# Nanobody interface review: an Aha1-like protein from Actinomycetes

The target is the Activator of Hsp90 ATPase homologue 1/2-like C-terminal domain-containing protein from Actinomycetes.

Target sequence: MAGQLRVHEDGRFAVRFERRLTHPAAKVWRALTETGLLREWFVDILDYDRSRLDFTPGAALRFAAEGMPDGEGTVVRCDPPRLLEYTWDGETLRWELHPDGAGCLLVFTNIVGDEDTAVAVKAGWAAGLDRLEDVLAADR

Starting nanobody, numbered sequentially along the chain: EVQLVESGGGLVQAGESLRLSCAASGSTFDIKYMGWYRQPPGKQREGVAAILDVGLKFYAESVKGRFAISKANAKNTVYLQMNSLRPEDTAVYYCKVYRLGVDYWGQGTQVTVSS

All structures and outcomes here were computed by a structure prediction model, not measured, and real binding may differ.

## CDR2 and the strands around target Trp88

The first mutant combined Gly55Arg, Lys57Arg, Phe58His and Tyr59Val in the binder's CDR2 and ranked far worse than the starting design. No reliable pose emerged. Lys57 had formed a salt bridge with the target's Asp114, and Phe58 had rested among target residues including Phe63, Met68 and Trp88. Disturbing either could have mattered, but the four changes could not be separated.

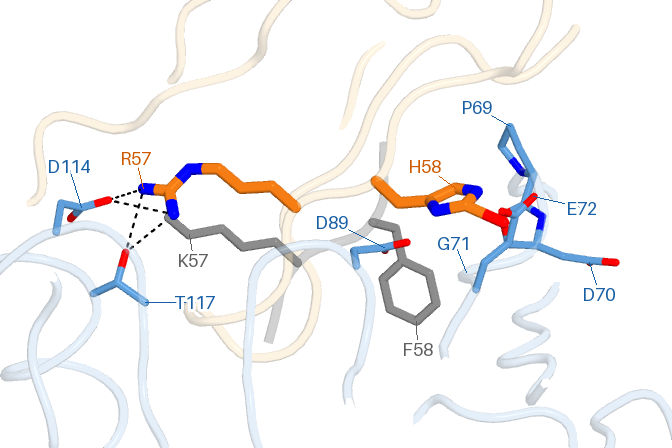
Phe58His and Lys57Arg near target Pro69, Gly71, Asp114 and Thr117, with old side chains gray, new ones orange and target residues blue. Each close-up shows one of several predicted models, with close polar atoms joined by dashes; the discussion ignores those that don't recur across predictions.

Leu56Pro, also in CDR2, increased predicted affinity and became the running best. Leucine had lain against the target's Trp88 and Trp125. Proline kept Trp88 and met Asp89 and Glu91 instead of Trp125, while binder Val54 gained contact with target Val43. Contacts with the target's Ile45, Gly67 and Met68 were lost elsewhere. Proline restricts backbone rotation, so it may have held CDR2 in a favorable shape.

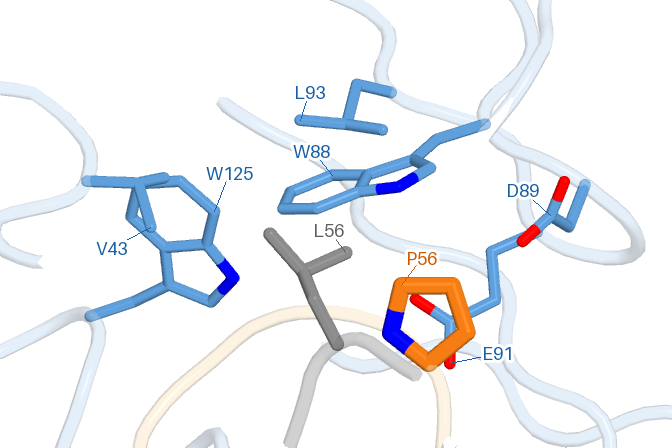
Leu56Pro beside target Trp88, Asp89, Glu91 and Trp125.

Predicted affinity fell sharply when Ala50Leu, Gly55Asn and Pro56Ser in CDR2 were joined with Tyr98Asn in CDR3. The model could not place this mutant with confidence. It had enlarged two small residues at the interface, removed the proline and given up an aromatic ring that touched the target's Ile45. Any of these might have contributed.

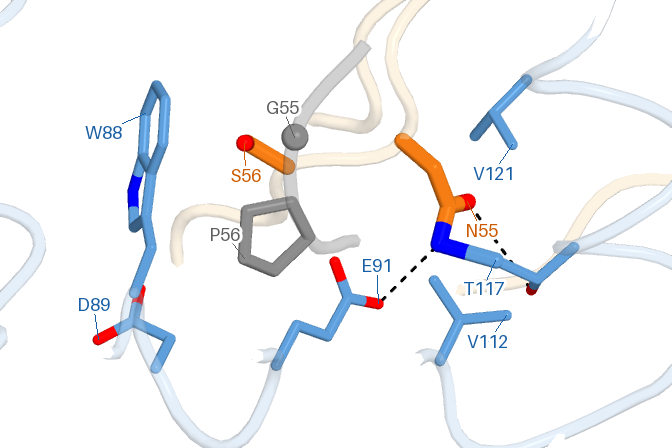
Gly55Asn and Pro56Ser near target Trp88, Glu91, Thr117 and Val121.

Pro56Asn alone ranked far worse than the running best and also yielded no trustworthy pose. Asparagine is more polar and flexible than proline, and it probably could not reproduce the ring's fit against the target's Trp88, Asp89 and Glu91. Pro56 stayed.

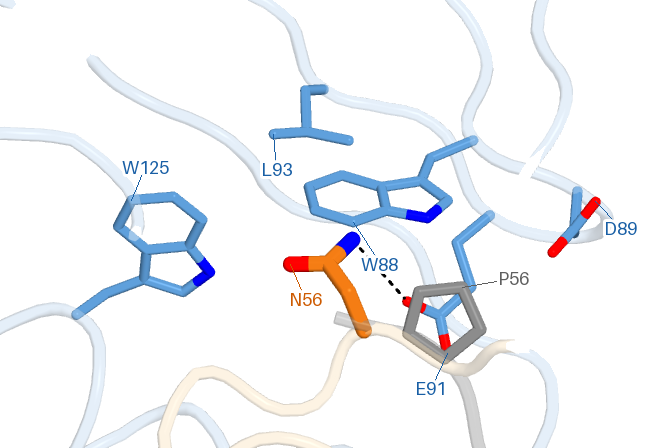
Pro56Asn near target Trp88, Asp89 and Glu91.

## The helix face and the Ile45–Met68 patch

Val54Ile in CDR2 left predicted affinity essentially unchanged and was not adopted. Both side chains touched the target's Val43 and its helical residues Gly124 and Trp125. The site apparently had room for an extra carbon, but that carbon found no new partner.

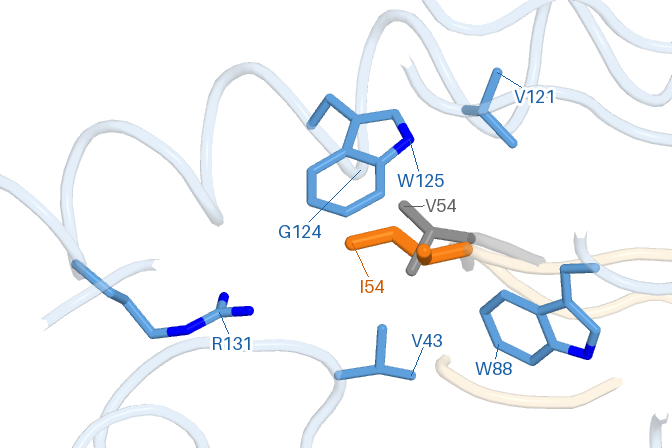
Val54Ile among target Val43, Gly124 and Trp125.

Next door, Asp53Trp was predicted to bind much more weakly. Aspartate had only grazed the target's Ala120, Val121 and Gly124, and the large indole did no more. Elsewhere, binder Tyr33 traded target Met68 for Ile45, and binder Phe58 lost target Pro69. The added bulk may have unsettled the interface without earning contacts of its own.

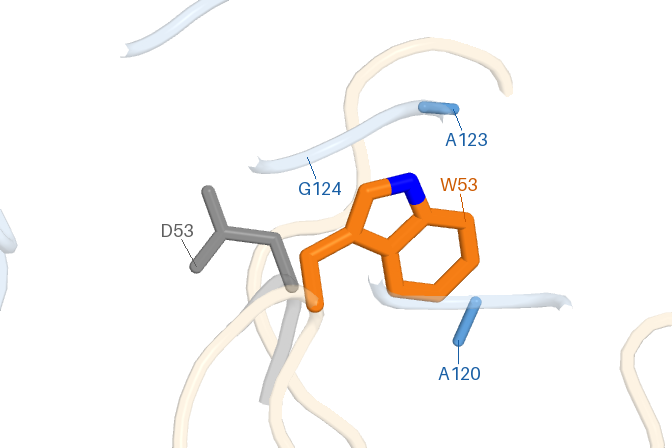
Asp53Trp beside target Ala120, Ala123 and Gly124.

With Tyr33Leu in CDR1, the design ranked better, and the running best now carried Leu33 and Pro56. Tyrosine had leaned on the target's Met68, whereas leucine only brushed Ile45. These contacts did not explain the gain, although a smaller nonpolar side chain may have fitted more easily beside this hydrophobic patch.

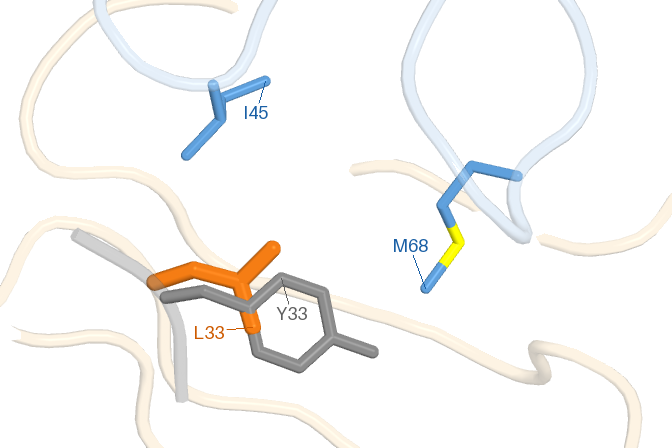
Tyr33Leu near target Ile45 and Met68.

## The middle of CDR2 and the loop at target Asp44

A mutant carrying Leu52Val, Gly55His, Pro56Asn and Tyr59Phe ranked far worse, with no dependable pose. It shortened the leucine that met the target's Ile45 and added a ring where glycine had sat close to Thr117 and Val121. Because Pro56Asn had already been very costly alone, the result said little about the other three changes.

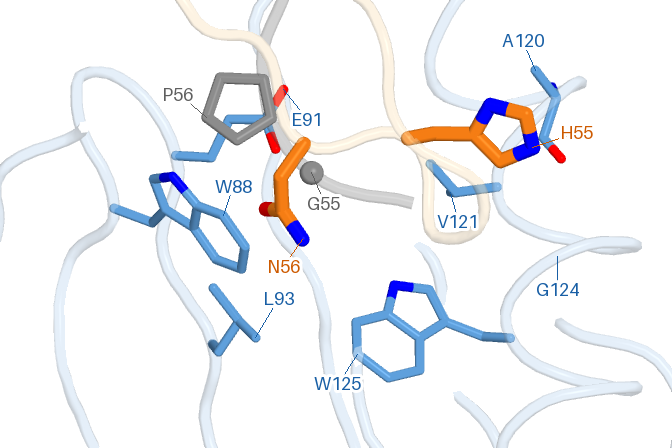
Pro56Asn and Gly55His near target Trp88, Glu91, Val121 and Trp125.

Pro56Leu, which restored the original residue, lowered predicted affinity greatly. Leucine contacted the target's Trp88, Leu93 and Trp125, and the pose shifted. New polar contacts formed with target Asp44, Gly67 and Trp125, but binder Val54 lost target Val43 and binder Lys57 lost its salt bridge to target Asp116. The way proline positioned the loop seemed to matter more than leucine's hydrophobic reach.

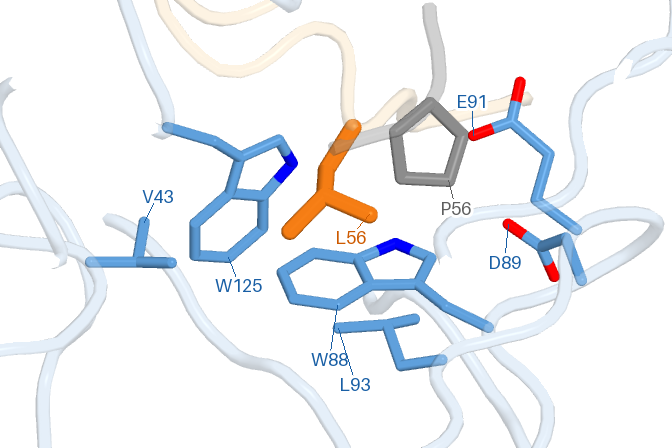
Pro56Leu among target Trp88, Glu91, Leu93 and Trp125.

Asp53Tyr was predicted to bind more weakly than the running best. Unlike the loosely engaged aspartate, tyrosine lay against the target's Val43 and Gly124 and hydrogen bonded to Arg131 and to the side chain and backbone of Asp44. Binder Lys32 also exchanged its packing against Asp44 for a salt bridge. The richer contacts did not account for the decline, and the change was set aside.

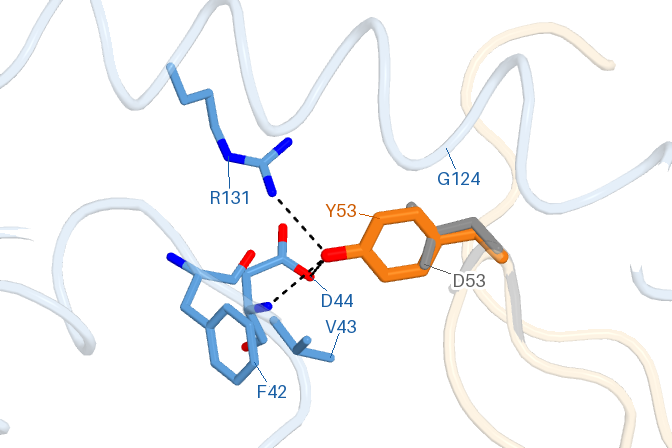
Asp53Tyr near target Val43, Asp44, Gly124 and Arg131.

Leu33Phe, Asp53Trp, Lys57Tyr and Phe58Tyr together ranked far worse, and the model found no convincing placement. This mutant added aromatic bulk in CDR1 and CDR2 and removed the charge that had paired binder Lys57 with the target's Asp114 and Asp116. Asp53Trp had been damaging alone, so the other changes could not be judged individually.

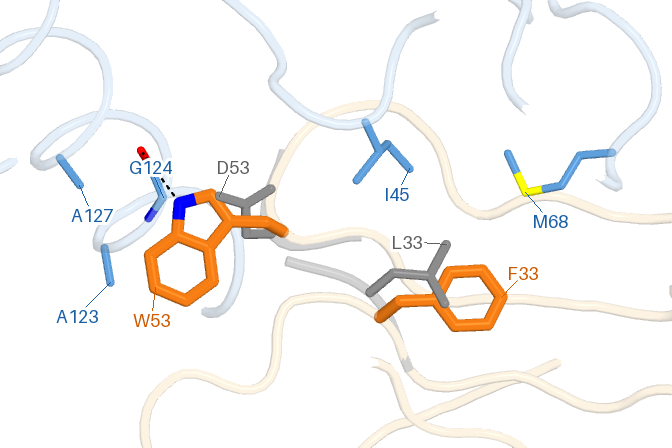
Asp53Trp and Leu33Phe near target Ile45, Met68, Ala123 and Gly124.

Predicted affinity dropped steeply with Pro56Gly. Glycine made only glancing contact with the target's Glu91, giving up proline's packing against Trp88 and Asp89, and the salt bridge from binder Lys57 to target Asp116 disappeared. Since small, polar and larger hydrophobic replacements had all ranked far below proline, its compact, rigid ring was probably what suited this position.

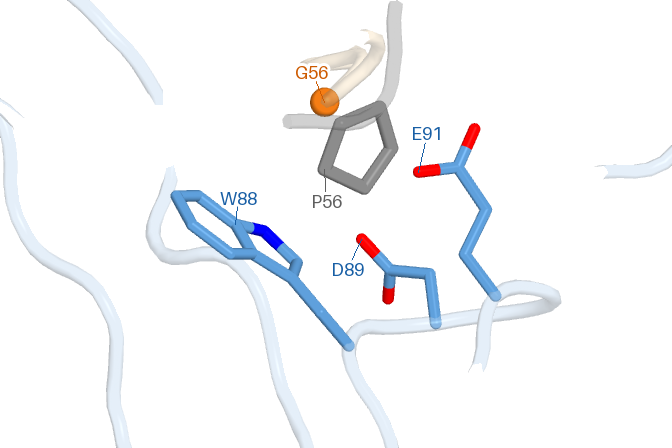
Pro56Gly beside target Trp88, Asp89 and Glu91.

## The two flanks of target Trp88

The combination of Phe29Ser, Asp53Tyr, Val54Ile and Phe58Gln was predicted to bind more tightly, and all four changes entered the running best. Position 29 in CDR1 had no steady target contact before or after. Tyr53 lay against the target's Val43, Ile45 and Gly124 and hydrogen bonded to Asp44, while Ile54 added Trp88 to valine's contacts. Where Phe58 had rested on target Met68 and Trp88, Gln58 hydrogen bonded to Trp88 and the Pro69 backbone and fitted against Asp70 and Gly71.

Nearby, binder Lys32 gained a salt bridge to target Asp44, Lys32 and Leu33 settled against target Ile45, and binder Lys57 lost target Asp114. Glutamine's amide plausibly suited the polar groups beside it, but no mutant isolated that change. Asp53Tyr alone had ranked worse and Val54Ile had been neutral in an earlier design, so the gain could be credited only to the set.

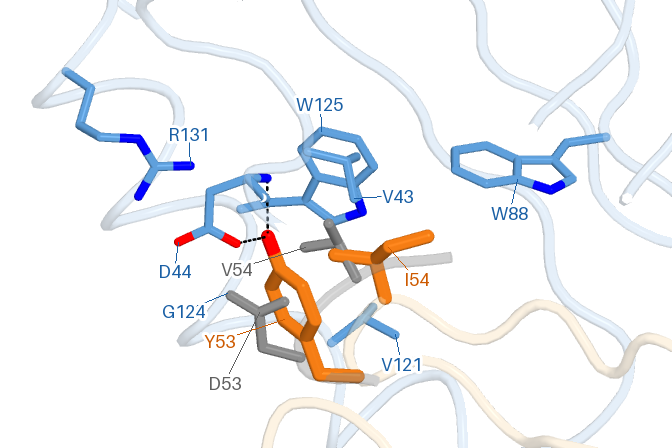
Val54Ile and Asp53Tyr near target Val43, Asp44, Trp88, Gly124 and Trp125.

Ile54Leu decreased predicted affinity. Leucine still met the target's Val43, Gly124 and Trp125 but no longer reached Trp88, and binder Tyr53 lost its hydrogen bond to the target's Asp44 backbone. Isoleucine and leucine are the same size, which pointed to shape: branching next to the backbone, as in isoleucine and valine, seemed to fit better.

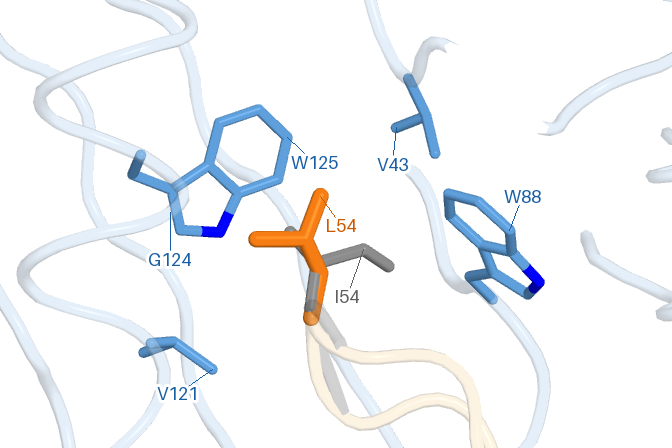
Ile54Leu among target Val43, Trp88, Gly124 and Trp125.

The Gln58Trp mutant ranked far worse. Tryptophan rested on the target's Met68 and Pro69, giving up glutamine's hydrogen bonds to Trp88 and the Pro69 backbone along with its contacts at Asp70 and Gly71. Binder Lys57 regained its salt bridge to target Asp114, which did not compensate. Phenylalanine had been accommodated here earlier, so the indole's size and the lost hydrogen bonds were likelier causes than aromatic character.

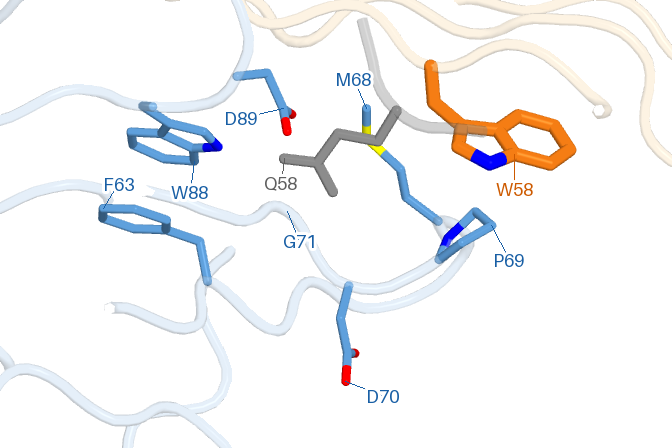
Gln58Trp near target Met68, Pro69, Asp70, Gly71 and Trp88.

Leu33Lys, Ala50Gly, Gly55Asp and Gln58Arg, taken together, brought a large decrease in predicted affinity and left the pose uncertain. Binder Leu33 had covered the target's Ile45 and Met68, and binder Ala50 had touched Met68, so the mutant withdrew nonpolar cover from that patch. It also put an acid near target Glu91 and replaced the hydrogen-bonding glutamine with a longer, charged side chain. Each was a plausible liability, though none was tested alone.

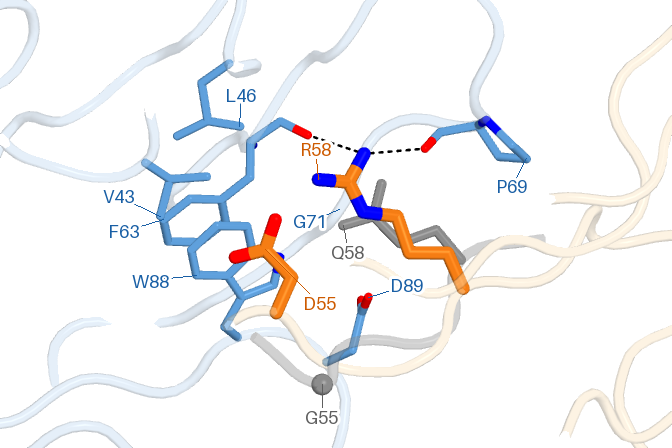
Gln58Arg and Gly55Asp near target Phe63, Pro69, Gly71, Trp88 and Asp89.

A mutant with Leu52Val, Tyr53Asp, Ile54Leu and Pro56Val was predicted to bind far more weakly. No credible complex was obtained. The replaced CDR2 residues had spanned the target from Asp44, Ile45 and Met68 across to Trp88, Glu91 and Trp125. Ile54Leu was already unfavorable alone, and losing the proline probably added to the cost.

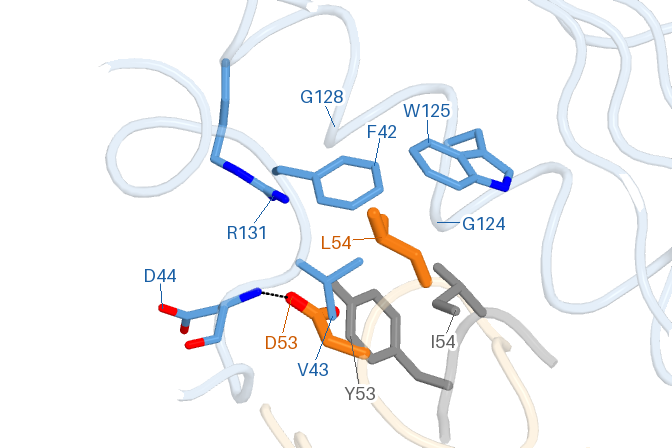
Ile54Leu and Tyr53Asp near target Val43, Asp44, Gly124 and Trp125.

Leu33Arg, Ile54Tyr, Pro56Leu and Tyr59Trp in combination ranked far worse, again without a reliable pose. The mutant brought a charge to the target's Ile45–Met68 patch, put a large ring where isoleucine had fitted between Val43 and Trp125, and enlarged a residue that had only skimmed target Pro69. Pro56Leu had been very costly alone and might have been sufficient to explain the loss.

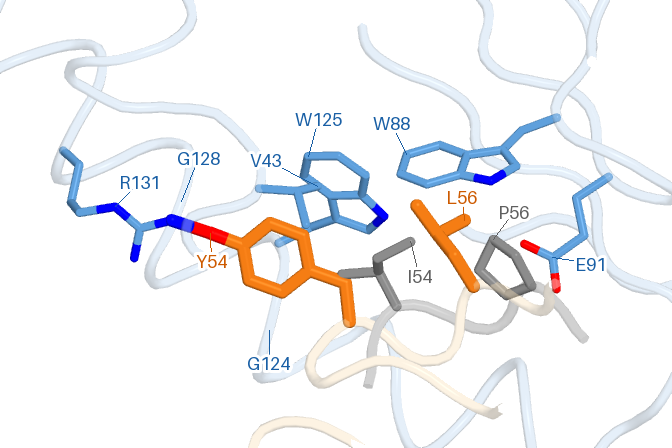
Ile54Tyr and Pro56Leu near target Val43, Trp88, Glu91 and Trp125.

## The interface as a whole

The best design overall carried Phe29Ser, Tyr33Leu, Asp53Tyr, Val54Ile, Leu56Pro and Phe58Gln. It ranked far better than the starting nanobody, and its interface was predicted with confidence.

Final sequence: EVQLVESGGGLVQAGESLRLSCAASGSTSDIKLMGWYRQPPGKQREGVAAILYIGPKQYAESVKGRFAISKANAKNTVYLQMNSLRPEDTAVYYCKVYRLGVDYWGQGTQVTVSS

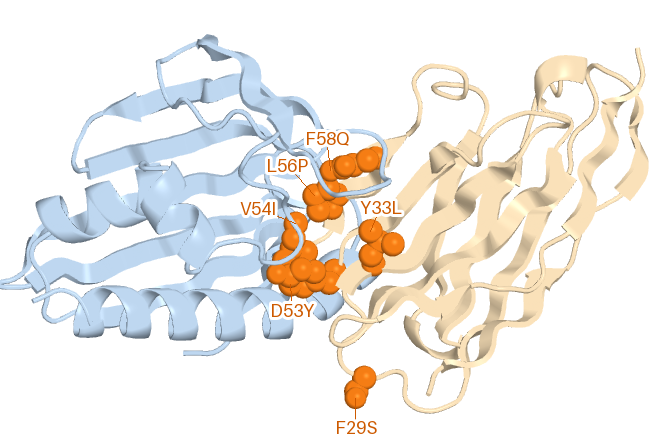
The final complex, with the target pale blue, the binder pale orange and side chains that differ from the start as orange spheres.

The predictions favored a binder whose CDR2 fitted closely around the target's Trp88. The clearest preference was for proline at binder position 56, against target Trp88 and Glu91. Position 54 suited isoleucine or valine between target Val43, Gly124 and Trp125. Within the best combination, binder Gln58 supplied hydrogen bonds to target Trp88 and the Pro69 backbone, and binder Tyr53 engaged target Asp44, although that tyrosine was unfavorable alone.

The target's Ile45–Met68 patch was covered by largely nonpolar binder side chains at Leu33, Ala50, Leu52 and Tyr98, with leucine preferred over tyrosine at 33. Around it, binder Lys32 paired with target Asp44, while framework residues Tyr37 and Asn73 hydrogen bonded to the target backbone at Gly67 and Asp116, respectively. Those polar contacts were never tested directly.

The predictions argued against replacing binder Pro56, using tryptophan at 53 or 58, or putting leucine at 54. Charges at 33 and any side chain at 55 appeared only in combinations that ranked far worse, making them weaker warnings. Extra contacts did not reliably raise predicted affinity, and the model seemed to favor side chains whose shape preserved the fit of the whole loop.